# Mutations in a minibinder against nicotinamide-nucleotide amidase

The target was a bacterial nicotinamide-nucleotide amidase.

Target sequence: MPAKSVNFSTDPIPSDRQLTQLAEKLARQLAEKSLAIVTAESCTGGWIAQTLTAVAGSSVWFDRGFVTYSNQAKQDMLGVADETLQQHGAVSKQVVQEMAQGALNNSPAQLAVSVSGIAGPGGGSTDKPVGTVWFGWCRQGSDAYCEHKQFNGDREAIRRQAVAHALQGLLDLASA

Starting binder sequence: SIRRVNKDFDLGDGYTLIVRLELDPQANLLRQVIIRKRNDDPDDSREVPARVRVRMEPDGRFTVTVTEFDQ

All structures and binding effects described here were predicted by computation, not measured at the bench.

## Step 1: V5Q

Predicted binding deteriorated after V5Q. In the binder's first strand, V5 had rested against target F8, T10 and N152, whereas the variant could not be placed reliably. A longer, polar side chain probably suited the neighborhood of that aromatic ring poorly. The starting design remained the parent sequence.

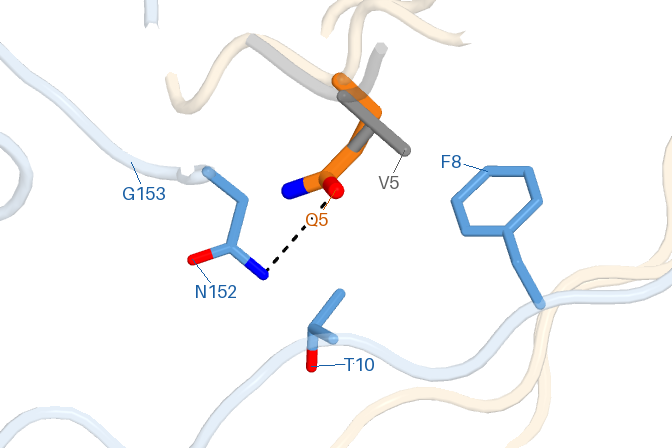
V5Q with target F8, T10, N152 and G153, showing the old side chain in gray, the new one in orange and target residues in blue. In every panel, a dashed line is a polar contact in that particular model; some don't hold up in repeat predictions, and the text doesn't count them.

## Step 2: L11F+V64D

L11F+V64D was a weaker predicted binder than the parent sequence. Binder L11 had contacted target K4, while V64, in the sixth strand, paired backbones with target F8 and packed against it. The variant's position was uncertain. Putting a charge beside phenylalanine was a plausible cost, although L11F may have contributed.

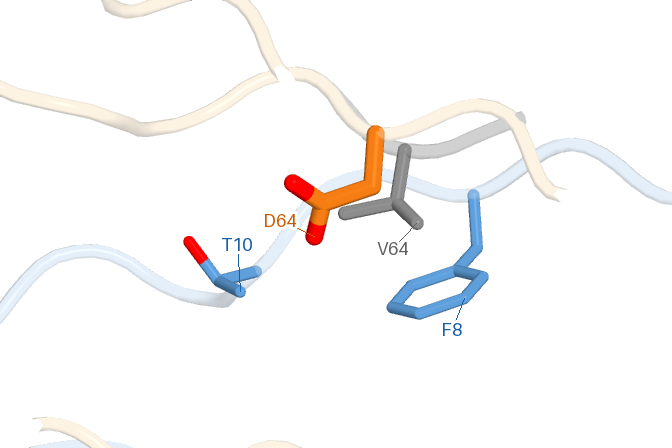
V64D overlaid on the parent pose, with target F8 and T10.

## Step 3: N6S+F62R

The N6S+F62R variant was computed to bind less strongly. Binder N6 had fitted against target P129 and Q150 and hydrogen-bonded to the backbone of target V130; binder F62 had paired with target T10. No dependable complex emerged. Serine may have been too short to replace the amide, but neither mutation was isolated.

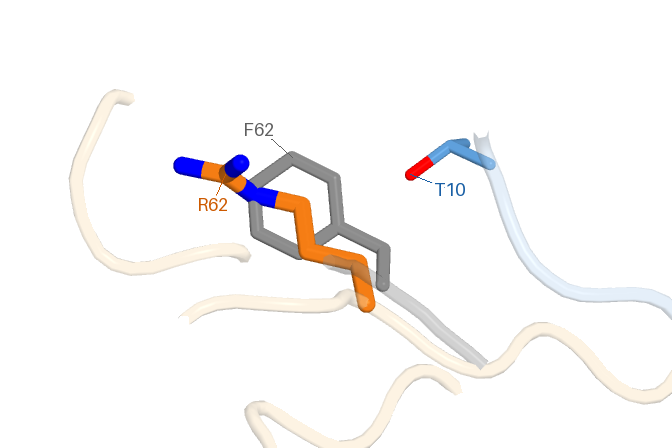
F62R overlaid on the parent pose, with target T10.

## Step 4: R4I+V66W

As modeled, R4I+V66W appeared to leave binding unaffected, and it was not kept. Binder I4 retained backbone pairing with target G153 and packing against V130, but lost arginine's contacts with target P121. Binder W66 stayed paired with target V6 and spread over K4 and S5. Gains and losses may have cancelled.

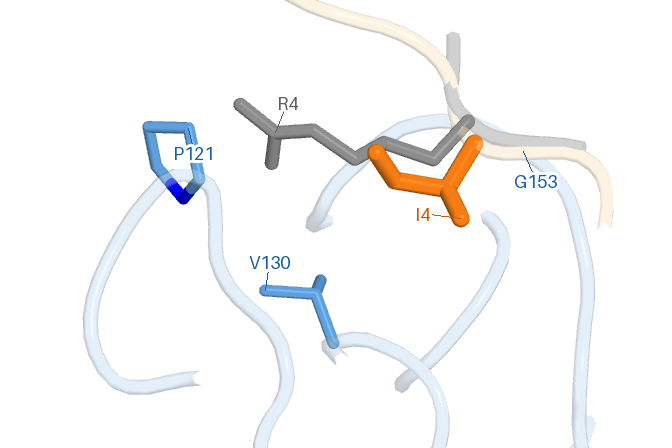
R4I with target P121, V130 and G153.

## Step 5: R61G

The predicted effect of R61G was favorable, and it entered the parent sequence. Binder R61 had hydrogen-bonded to target S9 and lain along T10, D11 and P12. Glycine gave up nearly all of this, but binder D59 now met target P12 and paired backbones with I13. Removing the bulky side chain perhaps let the neighboring loop settle closer.

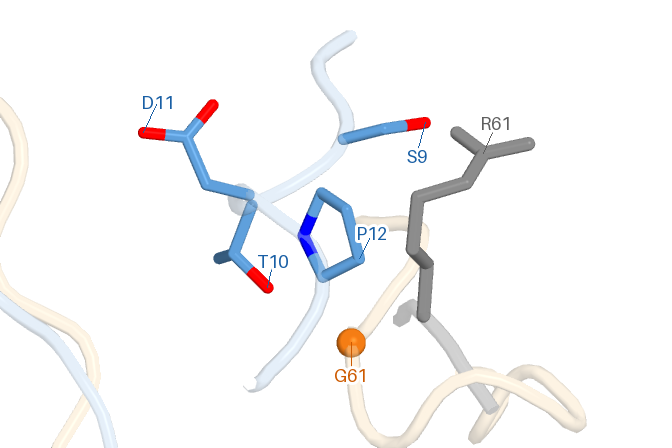
R61G with target S9, T10, D11 and P12.

## Step 6: V64I

When V64I was introduced, the modeled complex was far weaker. Valine had both paired with and leaned against target F8; with isoleucine, the binder had no trustworthy placement. Since only a methylene group was added, the site seemed to demand a close fit as well as hydrophobicity.

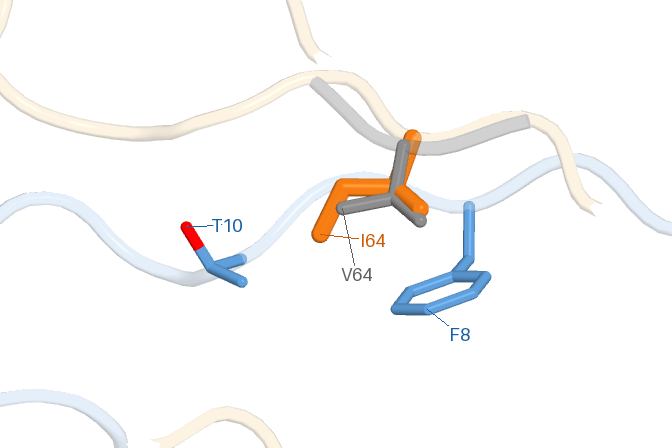
V64I with target F8 and T10.

## Step 7: K7V+G61N

Computed binding deteriorated sharply after K7V+G61N. Binder K7 had lain against target F8, and G61 had only grazed target T10 to P12. The new contacts were uncertain. Valine may have lacked lysine's aliphatic reach, or asparagine may have refilled the space that glycine had freed.

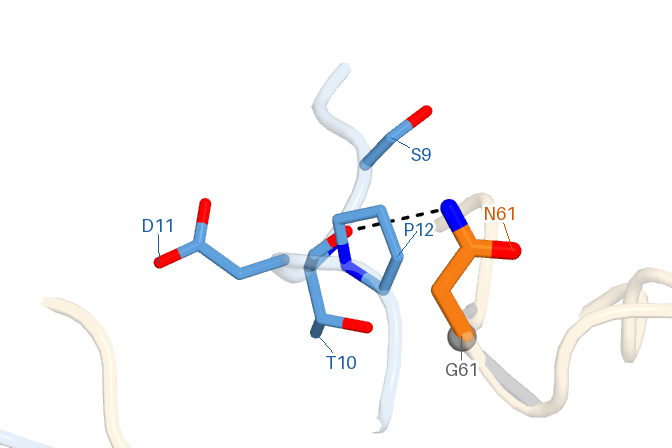
G61N with target S9, T10, D11 and P12.

## Step 8: V19W

V19W was a far weaker predicted binder than the parent sequence. From the binder's second strand, V19 had also touched target F8. The variant gave no convincing arrangement, plausibly because an indole ring crowded the space that the target's phenylalanine needed.

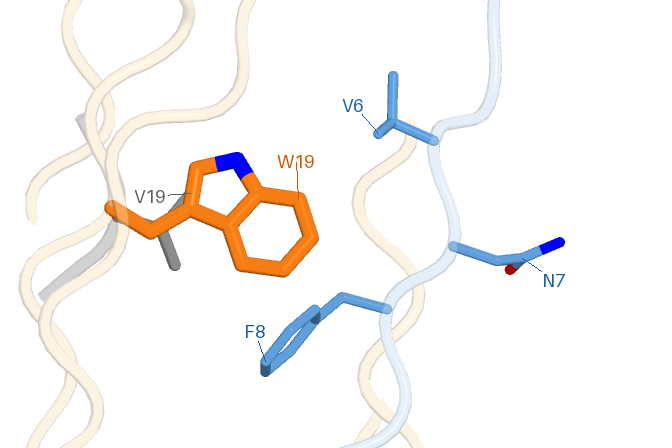
V19W with target V6, N7 and F8.

## Step 9: R4Y+V66E

The R4Y+V66E variant was predicted to bind much more strongly, and both mutations were carried forward. Binder Y4 kept the backbone pairing with target G153, packed against P121 and V130, and hydrogen-bonded to the backbone of G122 instead of P121. Binder E66 remained paired with target V6 but lost its packing there. Aromatic rings sit well against proline, making tyrosine the likelier contributor, though it was never tested alone.

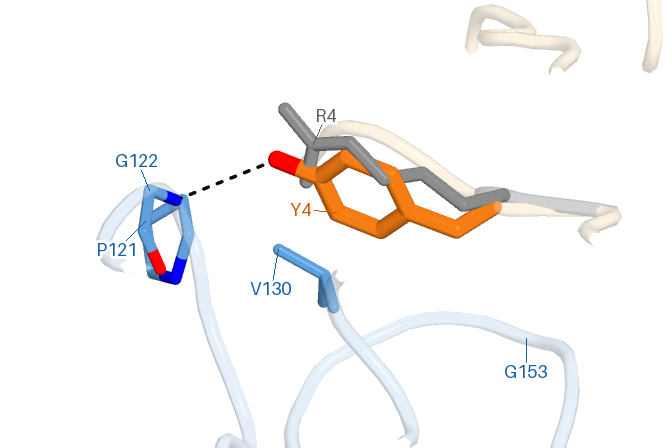
R4Y with target P121, G122, V130 and G153.

## Step 10: F9W+D59E

In the model, F9W+D59E appeared to impair binding severely. Binder W9 reached beyond target V6 to N7 and F8, but binder E59 lost the hold on target P12 and I13. Target V6 also switched backbone partners from binder E66 to T67, suggesting a disturbed strand register.

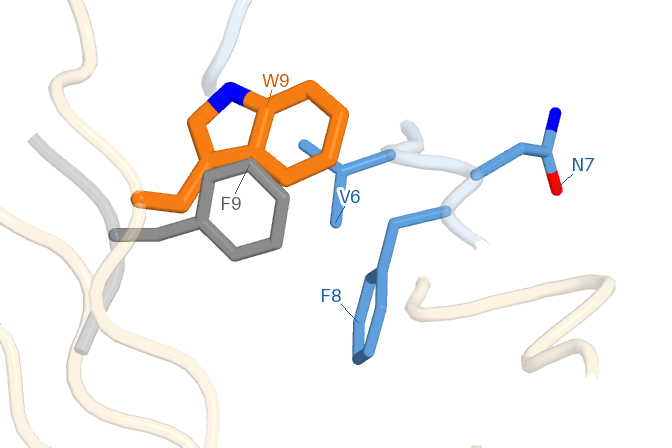
F9W with target V6, N7 and F8.

## Step 11: F9L+E68D

The computed effect of F9L+E68D was strongly detrimental. Binder L9 touched target F8 as well as V6, but binder D68 lost the backbone pairing with target K4. The binder shifted: its F62 paired with target F8 instead of T10, and its D59 released target P12 and I13. Either mutation could have caused the slip.

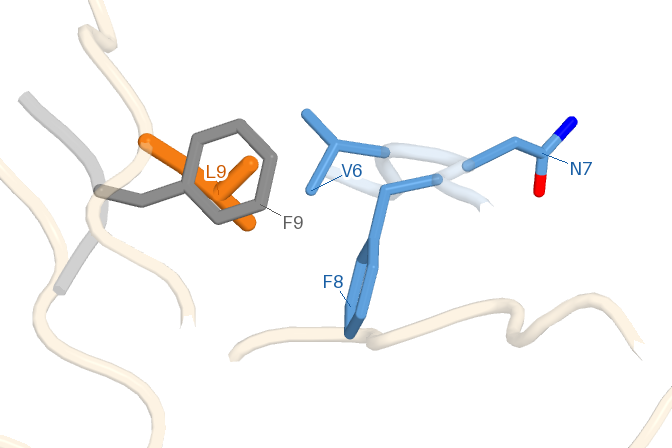
F9L with target V6, N7 and F8.

## Step 12: F9V+Q71I

With F9V+Q71I, the predicted complex was about as tight as before, and the parent sequence stood. Binder V9 kept contact with target V6 and added F8, while the binder's last residue merely brushed target K4 instead of M1. Position 9 apparently did not require an aromatic ring.

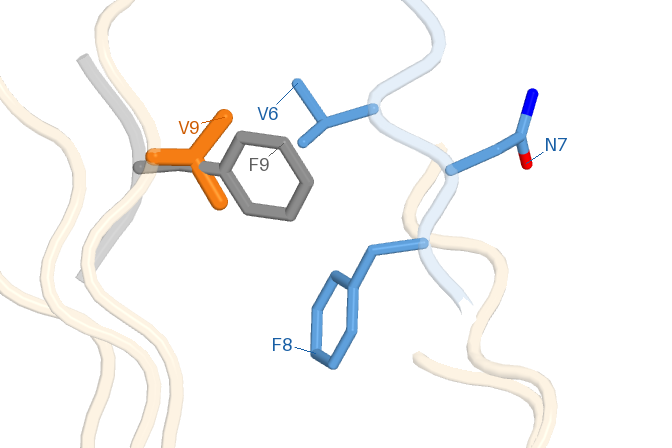
F9V with target V6, N7 and F8.

## Step 13: I2V+L17Y

Modeled binding deteriorated after I2V+L17Y. Binder position 2 stayed at the fringe of target G153 and D154, and position 17 exchanged a glancing contact with target V6 for one with K4. Binder F69 gained target K4, while binder T65 lost target N7. These small changes did not clearly explain the result.

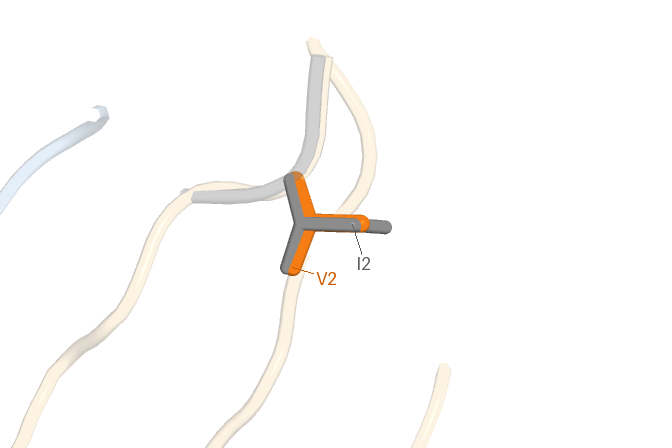
I2V, with no target residue near enough to draw.

## Step 14: N6F

N6F was predicted to be a much weaker binder than the parent sequence. Asparagine had tucked against target P129 and Q150 while bonding to the V130 backbone; the variant could not be positioned with confidence. Phenylalanine cannot make that side-chain hydrogen bond and was probably too bulky besides.

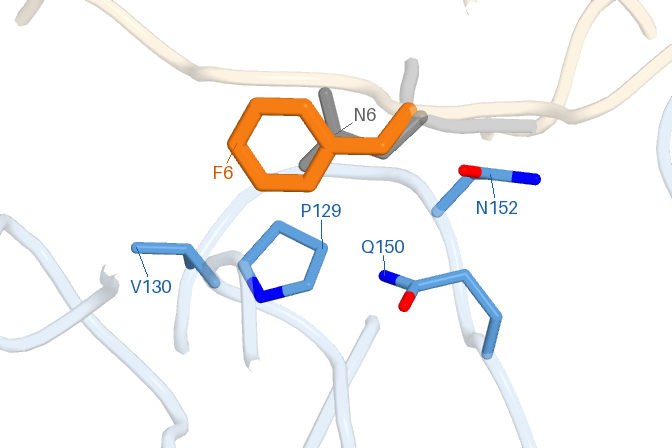
N6F overlaid on the parent pose, with target P129, V130, Q150 and N152.

## Step 15: V5S+N6Q

The V5S+N6Q variant was computed to bind far less strongly, and its geometry was unresolved. Serine offered target F8 less hydrophobic surface than valine had, and glutamine's longer arm may have misplaced the amide relative to target V130. Both readings fitted earlier steps, but their shares could not be separated.

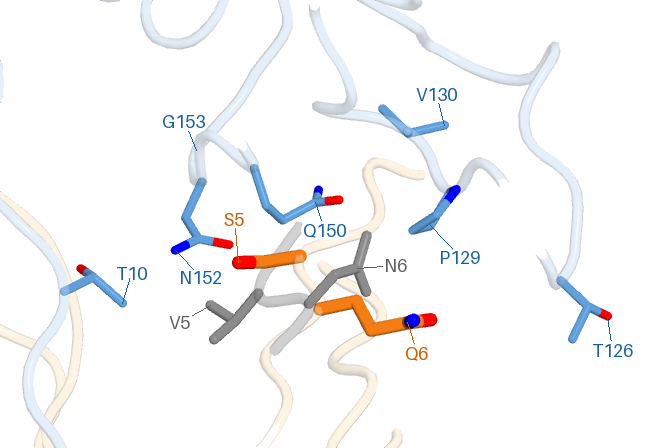
V5S+N6Q overlaid on the parent pose, with target T10, T126, P129, V130, Q150, N152 and G153.

## Step 16: R36L+E66V

As modeled, R36L+E66V appeared to enhance binding greatly, and it became the parent sequence. In the binder's third strand, R36 had held a positive charge near target K4; leucine removed that charge and packed against target M1. The restored binder V66 kept its pairing with target V6, and binder F69 settled over target K4, S5 and V6. Relief of repulsion was a reasonable explanation, though the reversion may also have helped.

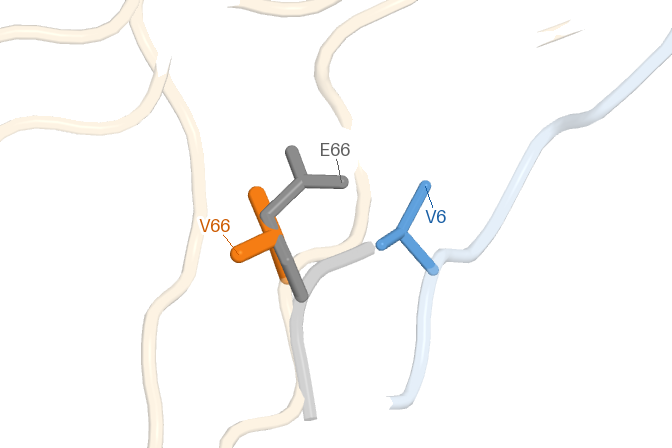
E66V with target V6.

## Step 17: L17V+D59P

The predicted effect of L17V+D59P was detrimental. Binder V17 still touched target V6, but binder P59 only skimmed target P12 and I13. Proline lacks an amide hydrogen and restricts the backbone, which may explain the lost pairing with I13. A new salt bridge between binder D13 and target K4 evidently did not compensate.

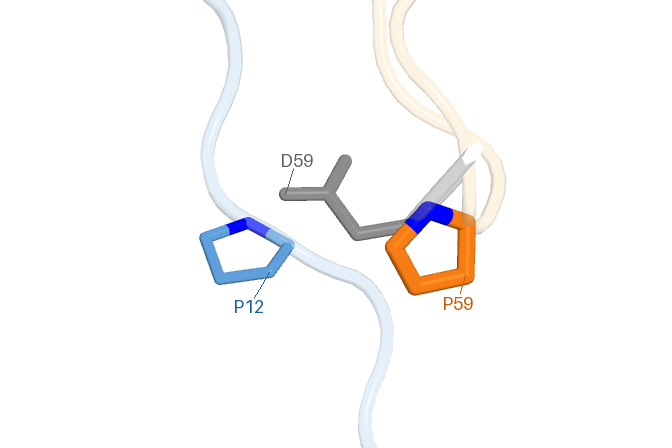
D59P with target P12.

## Step 18: E68I

When E68I was introduced, the modeled complex was weaker. Binder E68 had hardly engaged target K4 in this parent sequence, whereas I68 paired with it and packed against it. However, binder F69 lost its contacts with target K4, S5 and V6. That loss, or removing a negative charge near the lysine, may have outweighed the gain.

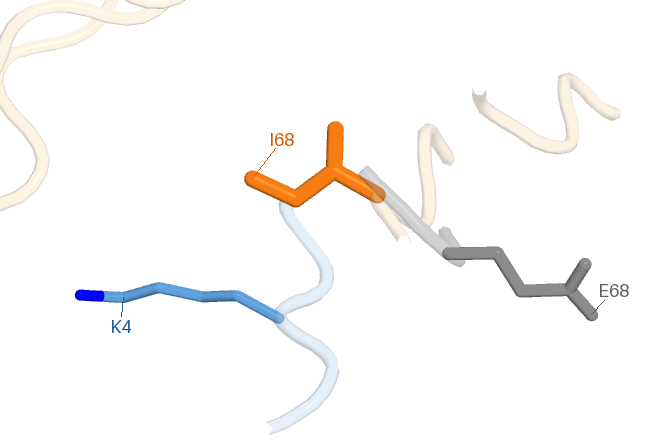
E68I with target K4.

## R4Y+R36L+R61G and what the target wants

The best design came from step 16 and was predicted to bind far better than the start, with a confidently modeled interface.

Final binder sequence: SIRYVNKDFDLGDGYTLIVRLELDPQANLLRQVIILKRNDDPDDSREVPARVRVRMEPDGGFTVTVTEFDQ

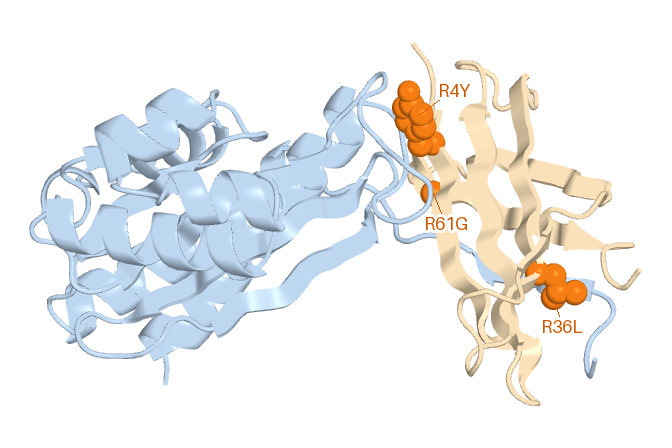
The final complex, with the target in pale blue, the binder in pale orange and the R4Y+R36L+R61G changes as orange spheres.

The predictions favored a binder whose positions 62, 64 and 66 paired in register with target T10, F8 and V6, extended by binder D59 pairing with target I13. Around target F8, they preferred compact valines at binder positions 5, 19 and 64. Against the target's loops, they favored asparagine at binder position 6 and tyrosine at 4. Glycine suited position 61, and leucine suited 36, near target M1 and K4, although the evidence for Y4 and L36 came from paired mutations.

Binder positions 9 and 66 tolerated some variety. The predictions argued against polar or larger replacements for the valines around target F8, replacing binder N6 or D59, and probably positive charge near target K4. Added contacts counted for little when the strand register slipped.